The binder covers a largely helical surface of the bacteriocin aureocin A53 from Paenibacillus. One part of this surface lies near the amino terminus, where alanines and isoleucines alternate with lysines and a tyrosine. Another, from the middle of the chain, presents tryptophans, valines and backbone groups available for hydrogen bonding.

Target sequence: MIAKIIAYIIKYGSKAWDVIKVAIGSAWSSFKAAWDAGVWKATQWLVERSVYVEIIYEALKAVFGDN

The binder was an antibody Fv, examined as a ranked series of variants.

Starting design: VH: QVQLVQSGAEVKKPGASVKVSCKASGYTFTEFFMHWVRQAPGQGLEWVGWIEPEEGITFYAQKFRGRVTMTRDTSISTAYMELSRLRSDDTAVYYCARLDIDVLGLAFDYWGRGTLVTVSS VL: QAVLTQPPSVSGAPGQRVTISCTGSSSKIGASDPVHWYQQLPGTAPKLLIYGNNKRPSGVPDRFSGSKSGTSASLAITGLQAEDEADYYCQSGEGNGIAVVFGGGTQLTVL

A model of the two together, with the target as the first chain:
Amino acid sequence: MIAKIIAYIIKYGSKAWDVIKVAIGSAWSSFKAAWDAGVWKATQWLVERSVYVEIIYEALKAVFGDN
Amino acid sequence: QVQLVQSGAEVKKPGASVKVSCKASGYTFTEFFMHWVRQAPGQGLEWVGWIEPEEGITFYAQKFRGRVTMTRDTSISTAYMELSRLRSDDTAVYYCARLDIDVLGLAFDYWGRGTLVTVSS
Amino acid sequence: QAVLTQPPSVSGAPGQRVTISCTGSSSKIGASDPVHWYQQLPGTAPKLLIYGNNKRPSGVPDRFSGSKSGTSASLAITGLQAEDEADYYCQSGEGNGIAVVFGGGTQLTVL
């Protein structure tokens, strides 16, 4: 799931962040700050906060996924 | 248990295209990035790009944009890299490598044995 | 642009300790970016040797160790053996994507 989240953010940019903001609310700014610090920081954020991984992935998949 | 089995050596003329395959086994193909890395004879490792196999999302090193295409067939757990408009300096061994982003932190834990592509007139 | 600088070659006698440096520009190999190391034996694919600066995968002897301080990383090999004669590469990522940077490689000769 983490790899797919990273790929969606890289492909869709700000559109992906709009979906993430809706999906996790106020937590999005912490995740965005981790992303801006580096992809490794963003993966650590997701590993440490595993409750958000499925929420973010399913939200992104629902908007952008075709398969 | 994890294996990445690559297609055999290729000999091409300048201007042609080549498509290298990488068949994965021993893990869930769609859960890991697949990267491509090349190595010219006597030279170092050079990153080409990656594919996320479930969604088919790709990212290429700037040097290869416009000439490389990475694809996959999830039904046979196989990744492909196609390089077009070949030049003699594209002669290299082309490796596929699995990246584990969440456990190993952007490290390549398993590599194919490589596919030699020779471009000569 | 990220550049990972390694010495082109190092040498040591059997039983000795050698180190291989990997130094990045301050803008690309930051304090929080993990560095990984690969061993490439002649005629073979690279093999993961050290990941996350200092961790060994299963099957890698403890005479191989890694460290990182700021923008500089080091691979140390103790008890040097003839079969350690290989090329060694450091690797890190670039921040905005999963773009990958390799060092230029270091040829280790065992004398």

All structures were computed, and every effect described rests on a score given to a predicted interface, not on a measurement. Binder residues are marked HC (heavy chain) or LC (light chain) and numbered sequentially along each chain; unmarked residues belong to the target. Each trial was compared with the parent sequence, meaning the best design at that point.

In trial 1, HC Ile57Glu in CDR-H2 and HC Leu106Thr in CDR-H3 were predicted to impair binding severely. HC Ile57 had rested against Ala7, Tyr8 and Lys11, while HC Leu106 had only grazed Trp40. The variant could not be placed reliably on the target, so its contacts were unknown. Putting a carboxylate where a hydrocarbon side chain had packed was one plausible cost.

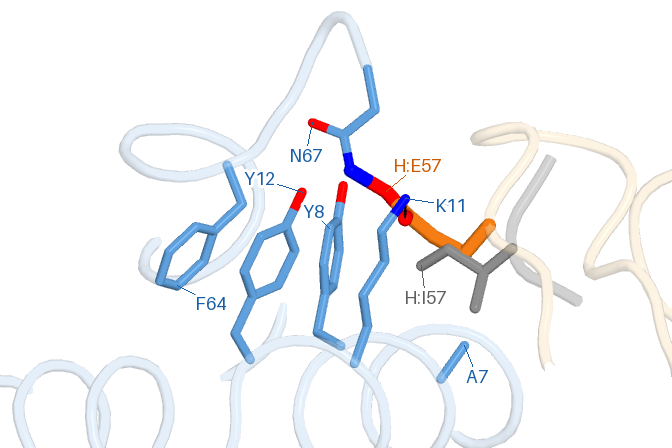
HC Ile57Glu, with the old side chain gray, the new one orange, and target residues including Ala7, Tyr8 and Lys11 blue. Throughout, dashed lines are the polar contacts of just the one model drawn; the text counts only contacts that most of the models share.

Trial 2 combined HC Thr30Trp in CDR-H1 with HC Ile57Tyr, and predicted binding was far weaker. HC Thr30 had made only glancing contact with Lys4. Again no dependable arrangement emerged. Either aromatic ring might have been too bulky, particularly where HC Ile57 had fitted against the helix.

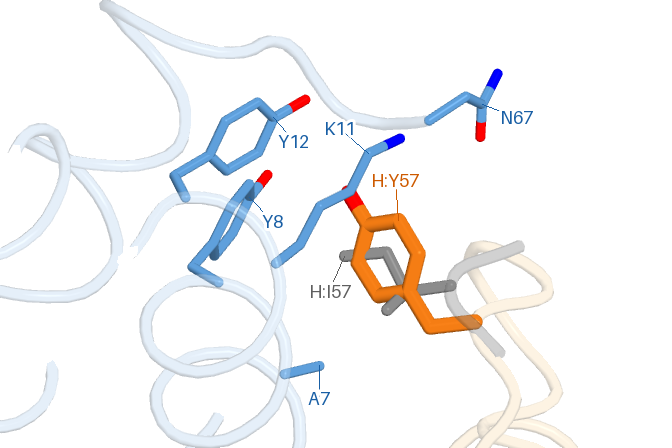
HC Ile57Tyr, shown with target Ala7, Tyr8, Lys11 and Tyr12.

The replacements of trial 3, HC Ile57Val and LC Asn96Thr in CDR-L3, were predicted to be harmful. Valine, one carbon smaller than isoleucine, kept Ala7 and Lys11 but lost its packing against Tyr8. LC Asn96 had skimmed Ile10, Trp35 and Val39, whereas threonine skimmed Gly38. The salt bridge from HC Glu31 to Lys4 also disappeared, leaving several possible causes.

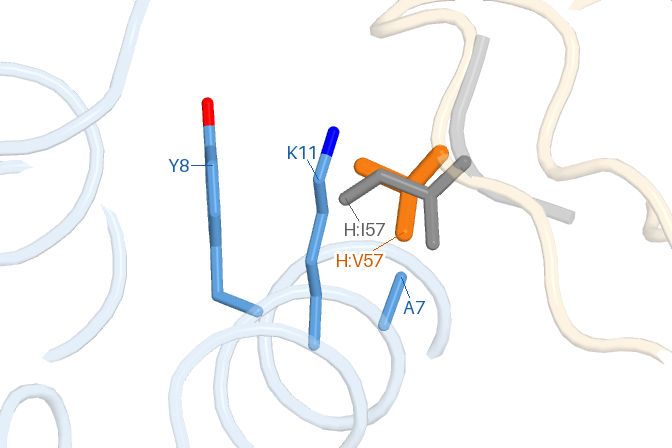
HC Ile57Val beside target Ala7, Tyr8 and Lys11.

Trial 4 introduced LC Gly93Glu and LC Gly97Thr into CDR-L3 and was predicted to improve binding. LC Gly93 had lacked any persistent contact, and glutamate reached the edge of Gly38, Val39 and Trp40. LC Thr97 brushed Ile10 and Val39, as glycine had. Such light contacts explained little, although replacing flexible glycines may have steadied the loop. Both replacements entered the parent sequence.

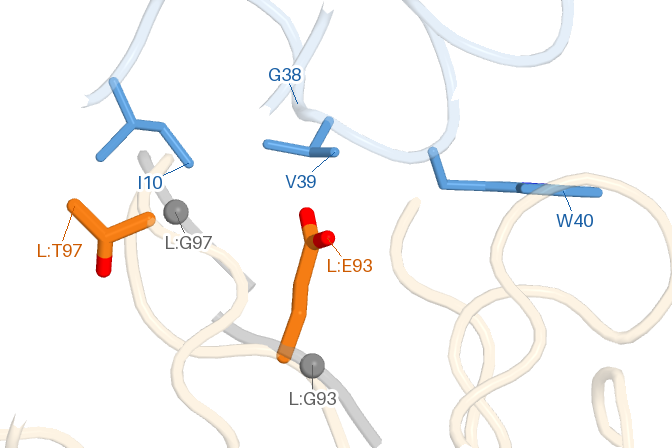
LC Gly93Glu and LC Gly97Thr with target Ile10, Gly38, Val39 and Trp40.

In trial 5, HC Asp102Phe in CDR-H3 and LC Asn96Met left predicted binding about the same. Phenylalanine settled against Ile2, which aspartate had scarcely reached. Methionine gave up the asparagine's hydrogen bond to the Trp35 backbone but lay along Trp35, Asp36 and Gly38, and HC Leu106 closed on Trp40. Added packing may have offset the lost bond. Neither replacement was kept.

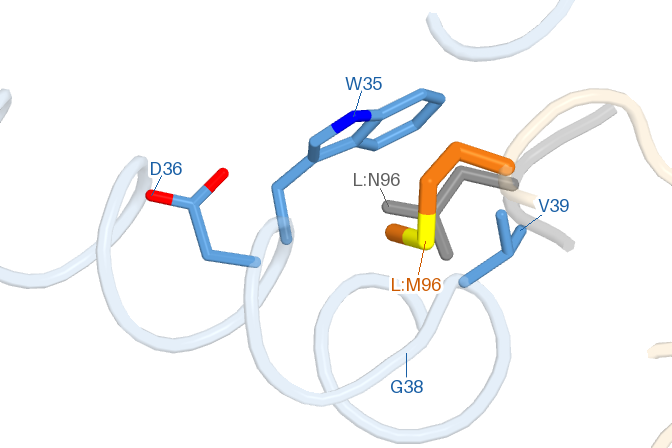
LC Asn96Met with target Trp35, Asp36, Gly38 and Val39.

The variant of trial 6, carrying HC Glu55Asp in CDR-H2 and HC Ile101Val in CDR-H3, was inferior by the score. Aspartate retained a hydrogen bond to Tyr8 but lost the packing there and the bond to Tyr57. Valine preserved the contacts with Thr43 but not those with Ile2 and Ala3. HC Glu31 also released Met1 and Lys4. Both replacements conserved chemistry while shortening the side chain, which suggested that reach mattered.

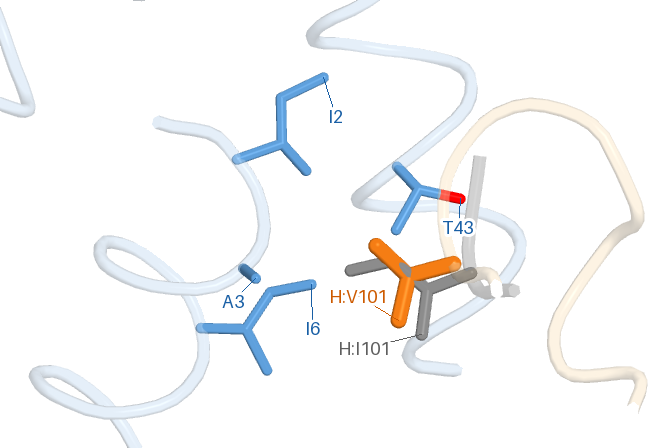
HC Ile101Val with target Ile2, Ala3, Ile6 and Thr43.

Trial 7 paired HC Asp102Glu with LC Gly30Arg in CDR-L1, and predicted binding was stronger. The longer acid lay against Ile2, where aspartate had been marginal. Arginine, unlike glycine, came within light contact of Asp36, Ala37 and Gly38, perhaps drawn by the negative charge of Asp36. LC Glu93 also gained packing against Val39. Both replacements were carried forward.

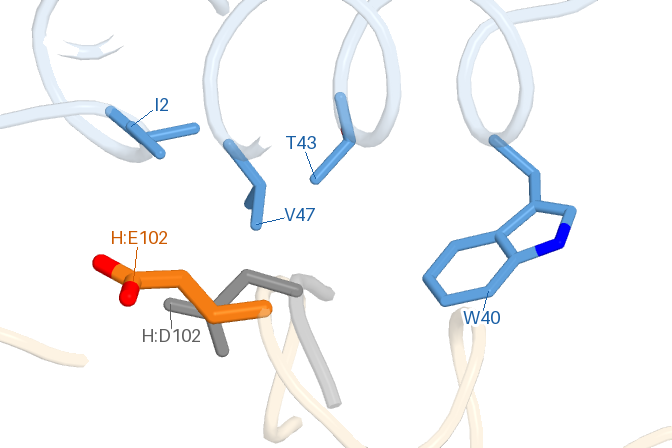
HC Asp102Glu with target Ile2, Trp40, Thr43 and Val47.

In trial 8, LC Glu93Gly and LC Asn96Thr were predicted to impair binding. In the parent sequence, glutamate had hydrogen bonded to the backbone of Val39 and asparagine to that of Trp35, and both had leaned on Val39. Glycine made no lasting contact, and threonine kept only the packing against Trp35. A new bond from LC Arg30 to the Asp36 backbone apparently did not compensate.

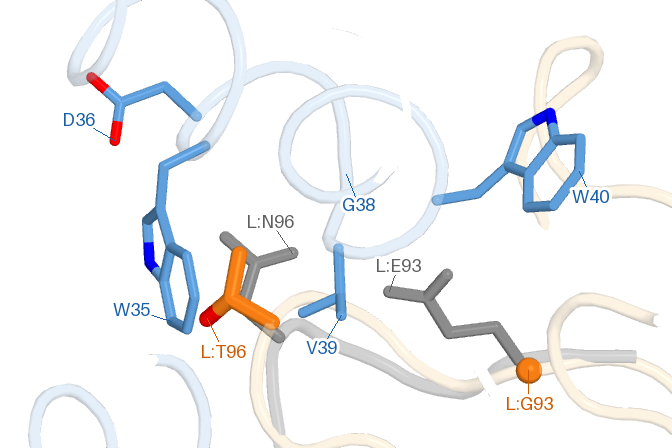
LC Glu93Gly and LC Asn96Thr with target Trp35, Gly38, Val39 and Trp40.

HC Glu102Asp and HC Val103Leu, neighbours in CDR-H3, were predicted to be harmless in trial 9. The return to aspartate loosened the contact with Ile2, and leucine remained at the fringe of Trp40, like valine before it. The packing of HC Glu102 therefore seemed to contribute little by itself. The parent sequence was retained.

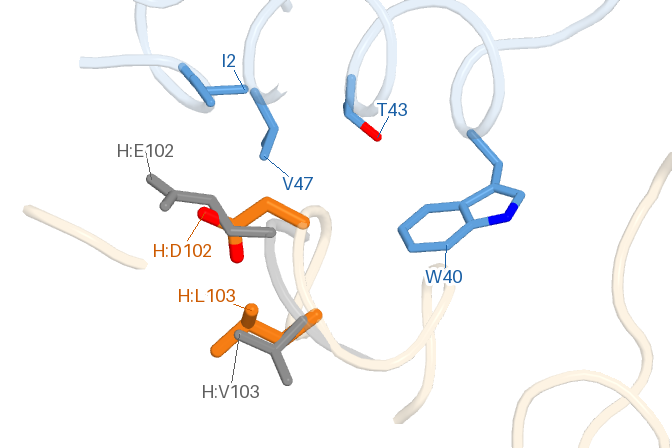
HC Glu102Asp and HC Val103Leu with target Ile2, Trp40, Thr43 and Val47.

Trial 10 placed HC Glu54Pro and HC Ile57Leu in CDR-H2, giving a variant far inferior by the score. Proline still lay against Lys4 but could not form the glutamate's salt bridge. Leucine met Ala7, Tyr8 and Lys11, just as isoleucine had. The lost charge pair was the visible change, though proline's restricted backbone or leucine's different branching might also have disturbed the loop.

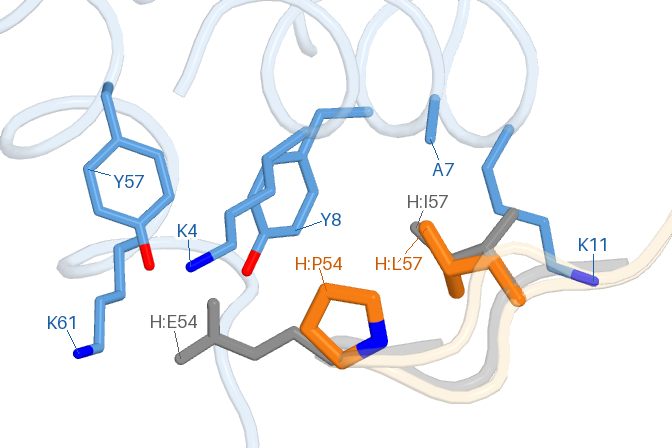
HC Glu54Pro and HC Ile57Leu with target Lys4, Ala7, Tyr8 and Lys11.

With HC Leu106Gly and LC Glu93Val, in trial 11, predicted binding was essentially unchanged. Both positions gave up their packing against Val39, and the glutamate's hydrogen bond to its backbone vanished. Packing elsewhere thinned at Ala3, Ala7 and Val39, while LC Arg30 gained a bond to the Ala37 backbone. The contacts did not explain why so much loss was tolerated. The variant was not adopted.

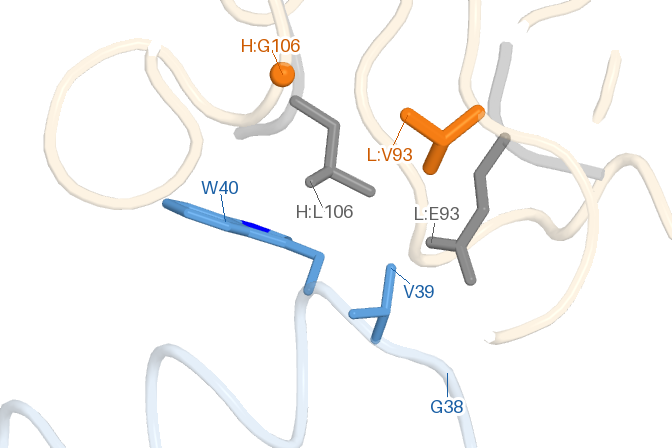
HC Leu106Gly and LC Glu93Val with target Gly38, Val39 and Trp40.

Trial 12 tested HC Phe33Met in CDR-H1 with HC Glu52Arg in CDR-H2, a pair predicted to be very harmful. The phenyl ring had covered Ala3, Ile6 and Ala7, and the glutamate had lain against Lys4 and Ala7. No trustworthy complex was obtained for the variant. Loss of the flat ring, or a positive charge beside Lys4, could have been responsible.

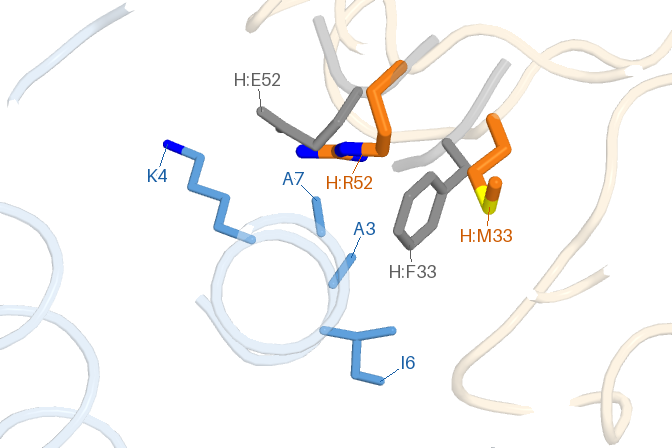
HC Phe33Met and HC Glu52Arg with target Ala3, Lys4, Ile6 and Ala7.

In trial 13, HC Glu31Gln in CDR-H1 and HC Glu55Trp made predicted binding much weaker. Glutamine lost the Lys4 salt bridge and the bond to the Met1 backbone, merely brushing Ala3. HC Glu55, although near the like charge of Asp66, had hydrogen bonded to Tyr8 and Tyr57 and paired with Lys61; tryptophan instead rested on Lys4. Other packing at Lys4, Ile6 and Val39 was lost. Removing acids from this lysine-bearing surface was a likely cause.

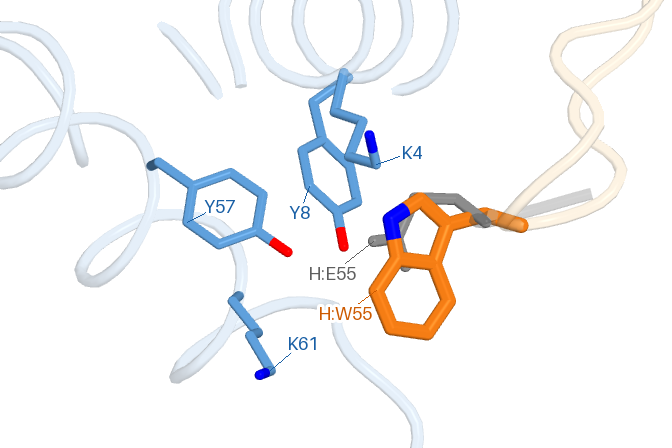
HC Glu55Trp with target Lys4, Tyr8, Tyr57 and Lys61.

Trial 14 joined LC Glu93Gly to LC Ile98Val, both in CDR-L3, and was about level with the parent sequence by the score. Glycine abandoned Val39, and valine only grazed Ile6 and Ile10, where isoleucine had packed. The salt bridge from HC Glu54 to Lys4 and the packing of LC Asn96 against Val39 also lapsed, so neither seemed indispensable. The replacements were not retained.

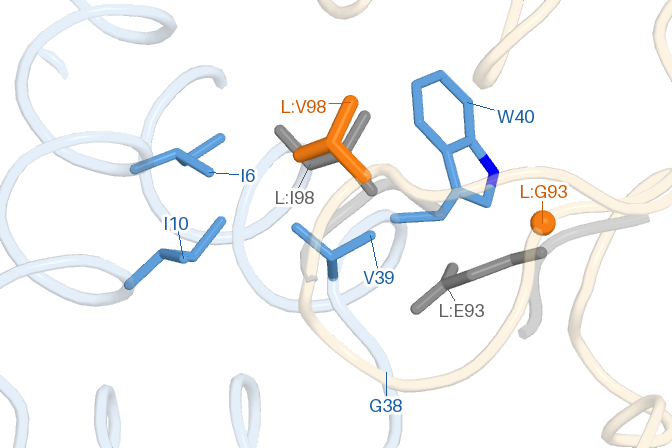
LC Glu93Gly and LC Ile98Val with target Ile6, Ile10, Val39 and Trp40.

In trial 15, LC Glu93Gly with LC Asn96Gly was predicted to be harmful. The hydrogen bonds to the Val39 and Trp35 backbones were lost along with the close packing, although the HC Thr30 backbone gained a bond to Lys4. Because LC Glu93Gly had been tolerated in trial 14, the loss of LC Asn96, alone or in combination, was the likelier cause.

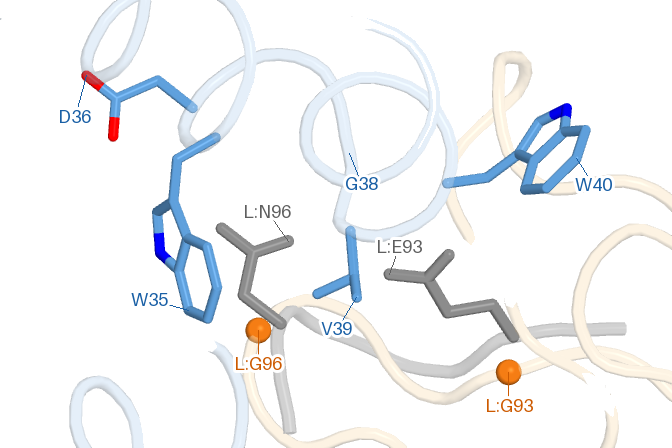
LC Glu93Gly and LC Asn96Gly with target Trp35, Asp36, Val39 and Trp40.

Trial 16, with HC Gly105Phe in CDR-H3 and LC Ile98Leu, was superior by the score. Phenylalanine packed against Trp40, which glycine had hardly met, and HC Leu106 joined it there. Leucine kept Ile6 and Ile10 and added Val39. The extra nonpolar contact presumably outweighed the packing lost between HC Ile101 and Ile6 and between LC Glu93 and Val39. This variant became the parent sequence.

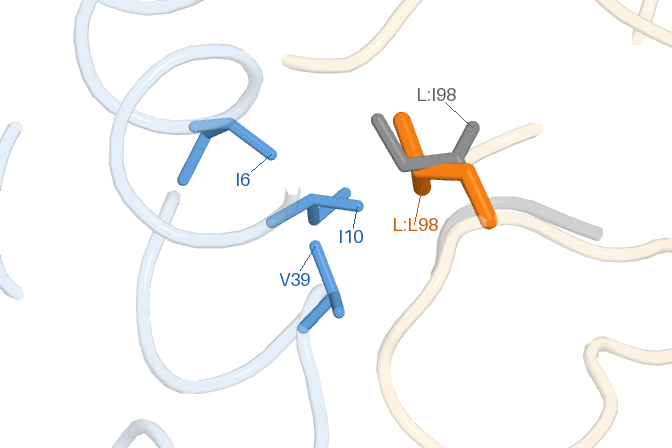
LC Ile98Leu with target Ile6, Ile10 and Val39.

LC Arg30Asn and LC Asn96Gln had no appreciable effect on predicted binding in trial 17. The arginine's loose contacts from Asp36 to Gly38 shrank to Ala37 alone. Glutamine preserved the packing and hydrogen bond at Trp35 and added a bond to the Asp36 backbone, while LC Ser32 traded a bond with Ala37 for one with Trp40. The longer amide seemed an adequate substitute, but the parent sequence stood.

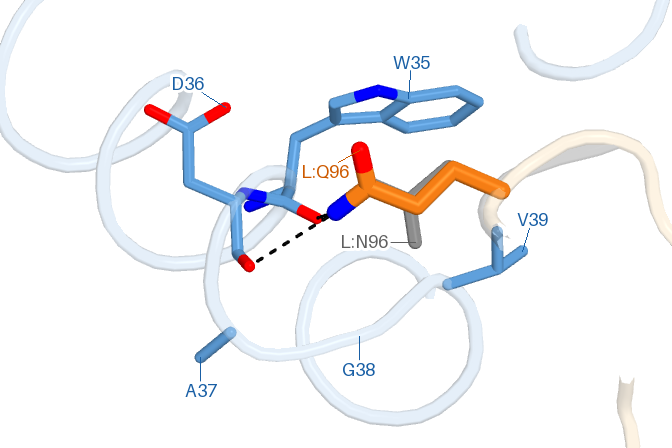
LC Asn96Gln with the target segment from Trp35 to Val39.

In trial 18, HC Phe33Thr and HC Glu52Asp were predicted to impair binding greatly. Threonine kept only a faint contact with Ala3 from the patch the ring had covered, and aspartate held Ala7 but not Lys4. CDR-H3 contacts shifted too: HC Ile101 gained Ile6 but lost Ile2 and its bond to Thr43, and HC Phe105 exchanged Trp40 for Gln44. The smaller side chains may have altered how the target was seated.

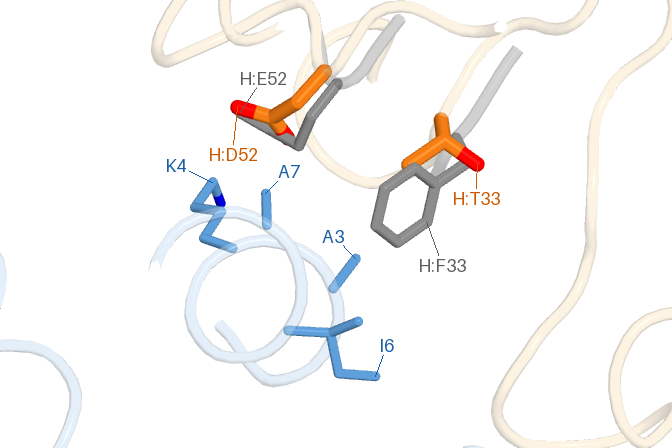
HC Phe33Thr and HC Glu52Asp with target Ala3, Lys4, Ile6 and Ala7.

The best design overall was that of trial 16, which was far superior to the start by the score and had a confidently predicted interface. It carried HC Asp102Glu, HC Gly105Phe, LC Gly30Arg, LC Gly93Glu, LC Gly97Thr and LC Ile98Leu.

Final design: VH: QVQLVQSGAEVKKPGASVKVSCKASGYTFTEFFMHWVRQAPGQGLEWVGWIEPEEGITFYAQKFRGRVTMTRDTSISTAYMELSRLRSDDTAVYYCARLDIEVLFLAFDYWGRGTLVTVSS VL: QAVLTQPPSVSGAPGQRVTISCTGSSSKIRASDPVHWYQQLPGTAPKLLIYGNNKRPSGVPDRFSGSKSGTSASLAITGLQAEDEADYYCQSEEGNTLAVVFGGGTQLTVL

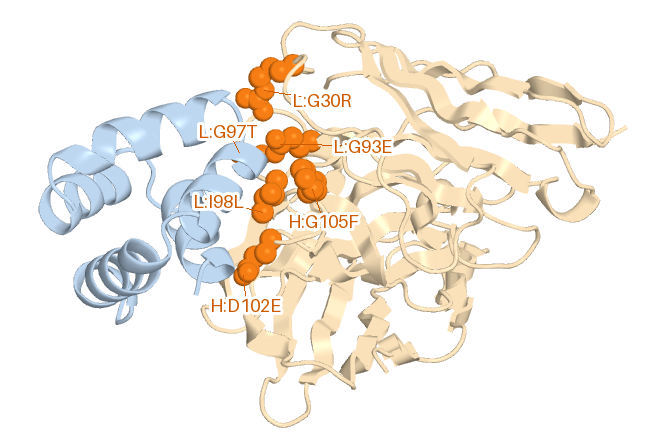
The whole final complex, with the target pale blue, the binder pale orange, and side chains that differ from the start as orange spheres.

Because replacements came in pairs, preferences at single positions remain inferences. Along the target's amino-terminal helix, the predictions favored closely fitted nonpolar side chains: an aromatic ring at HC 33 over Ala3, Ile6 and Ala7, isoleucine at HC 57 against Ala7, Tyr8 and Lys11, and isoleucine at HC 101 near Ile2 and Ala3. HC Trp50 covered Ala7 and Ile10 but was never varied. Around this patch they favored glutamates, at HC 31, 52 and 54 near Lys4 and at HC 55 within reach of Tyr8 and Tyr57.

Toward the middle of the target chain, the predictions favored phenylalanine at HC 105 against Trp40 together with leucine at LC 98 spanning Ile6, Ile10 and Val39. LC 96 was best served by an amide or methionine lying along Trp35. LC Glu93 and LC Thr97 helped as a pair, as did HC Glu102 and LC Arg30, although LC 30, LC 93 and HC 102 each accepted alternatives. The changes to avoid, by these predictions, were removing the ring at HC 33, substituting HC Ile57 even conservatively, shortening, neutralizing or reversing the acids facing Lys4 and Tyr8, and placing threonine or glycine at LC 96.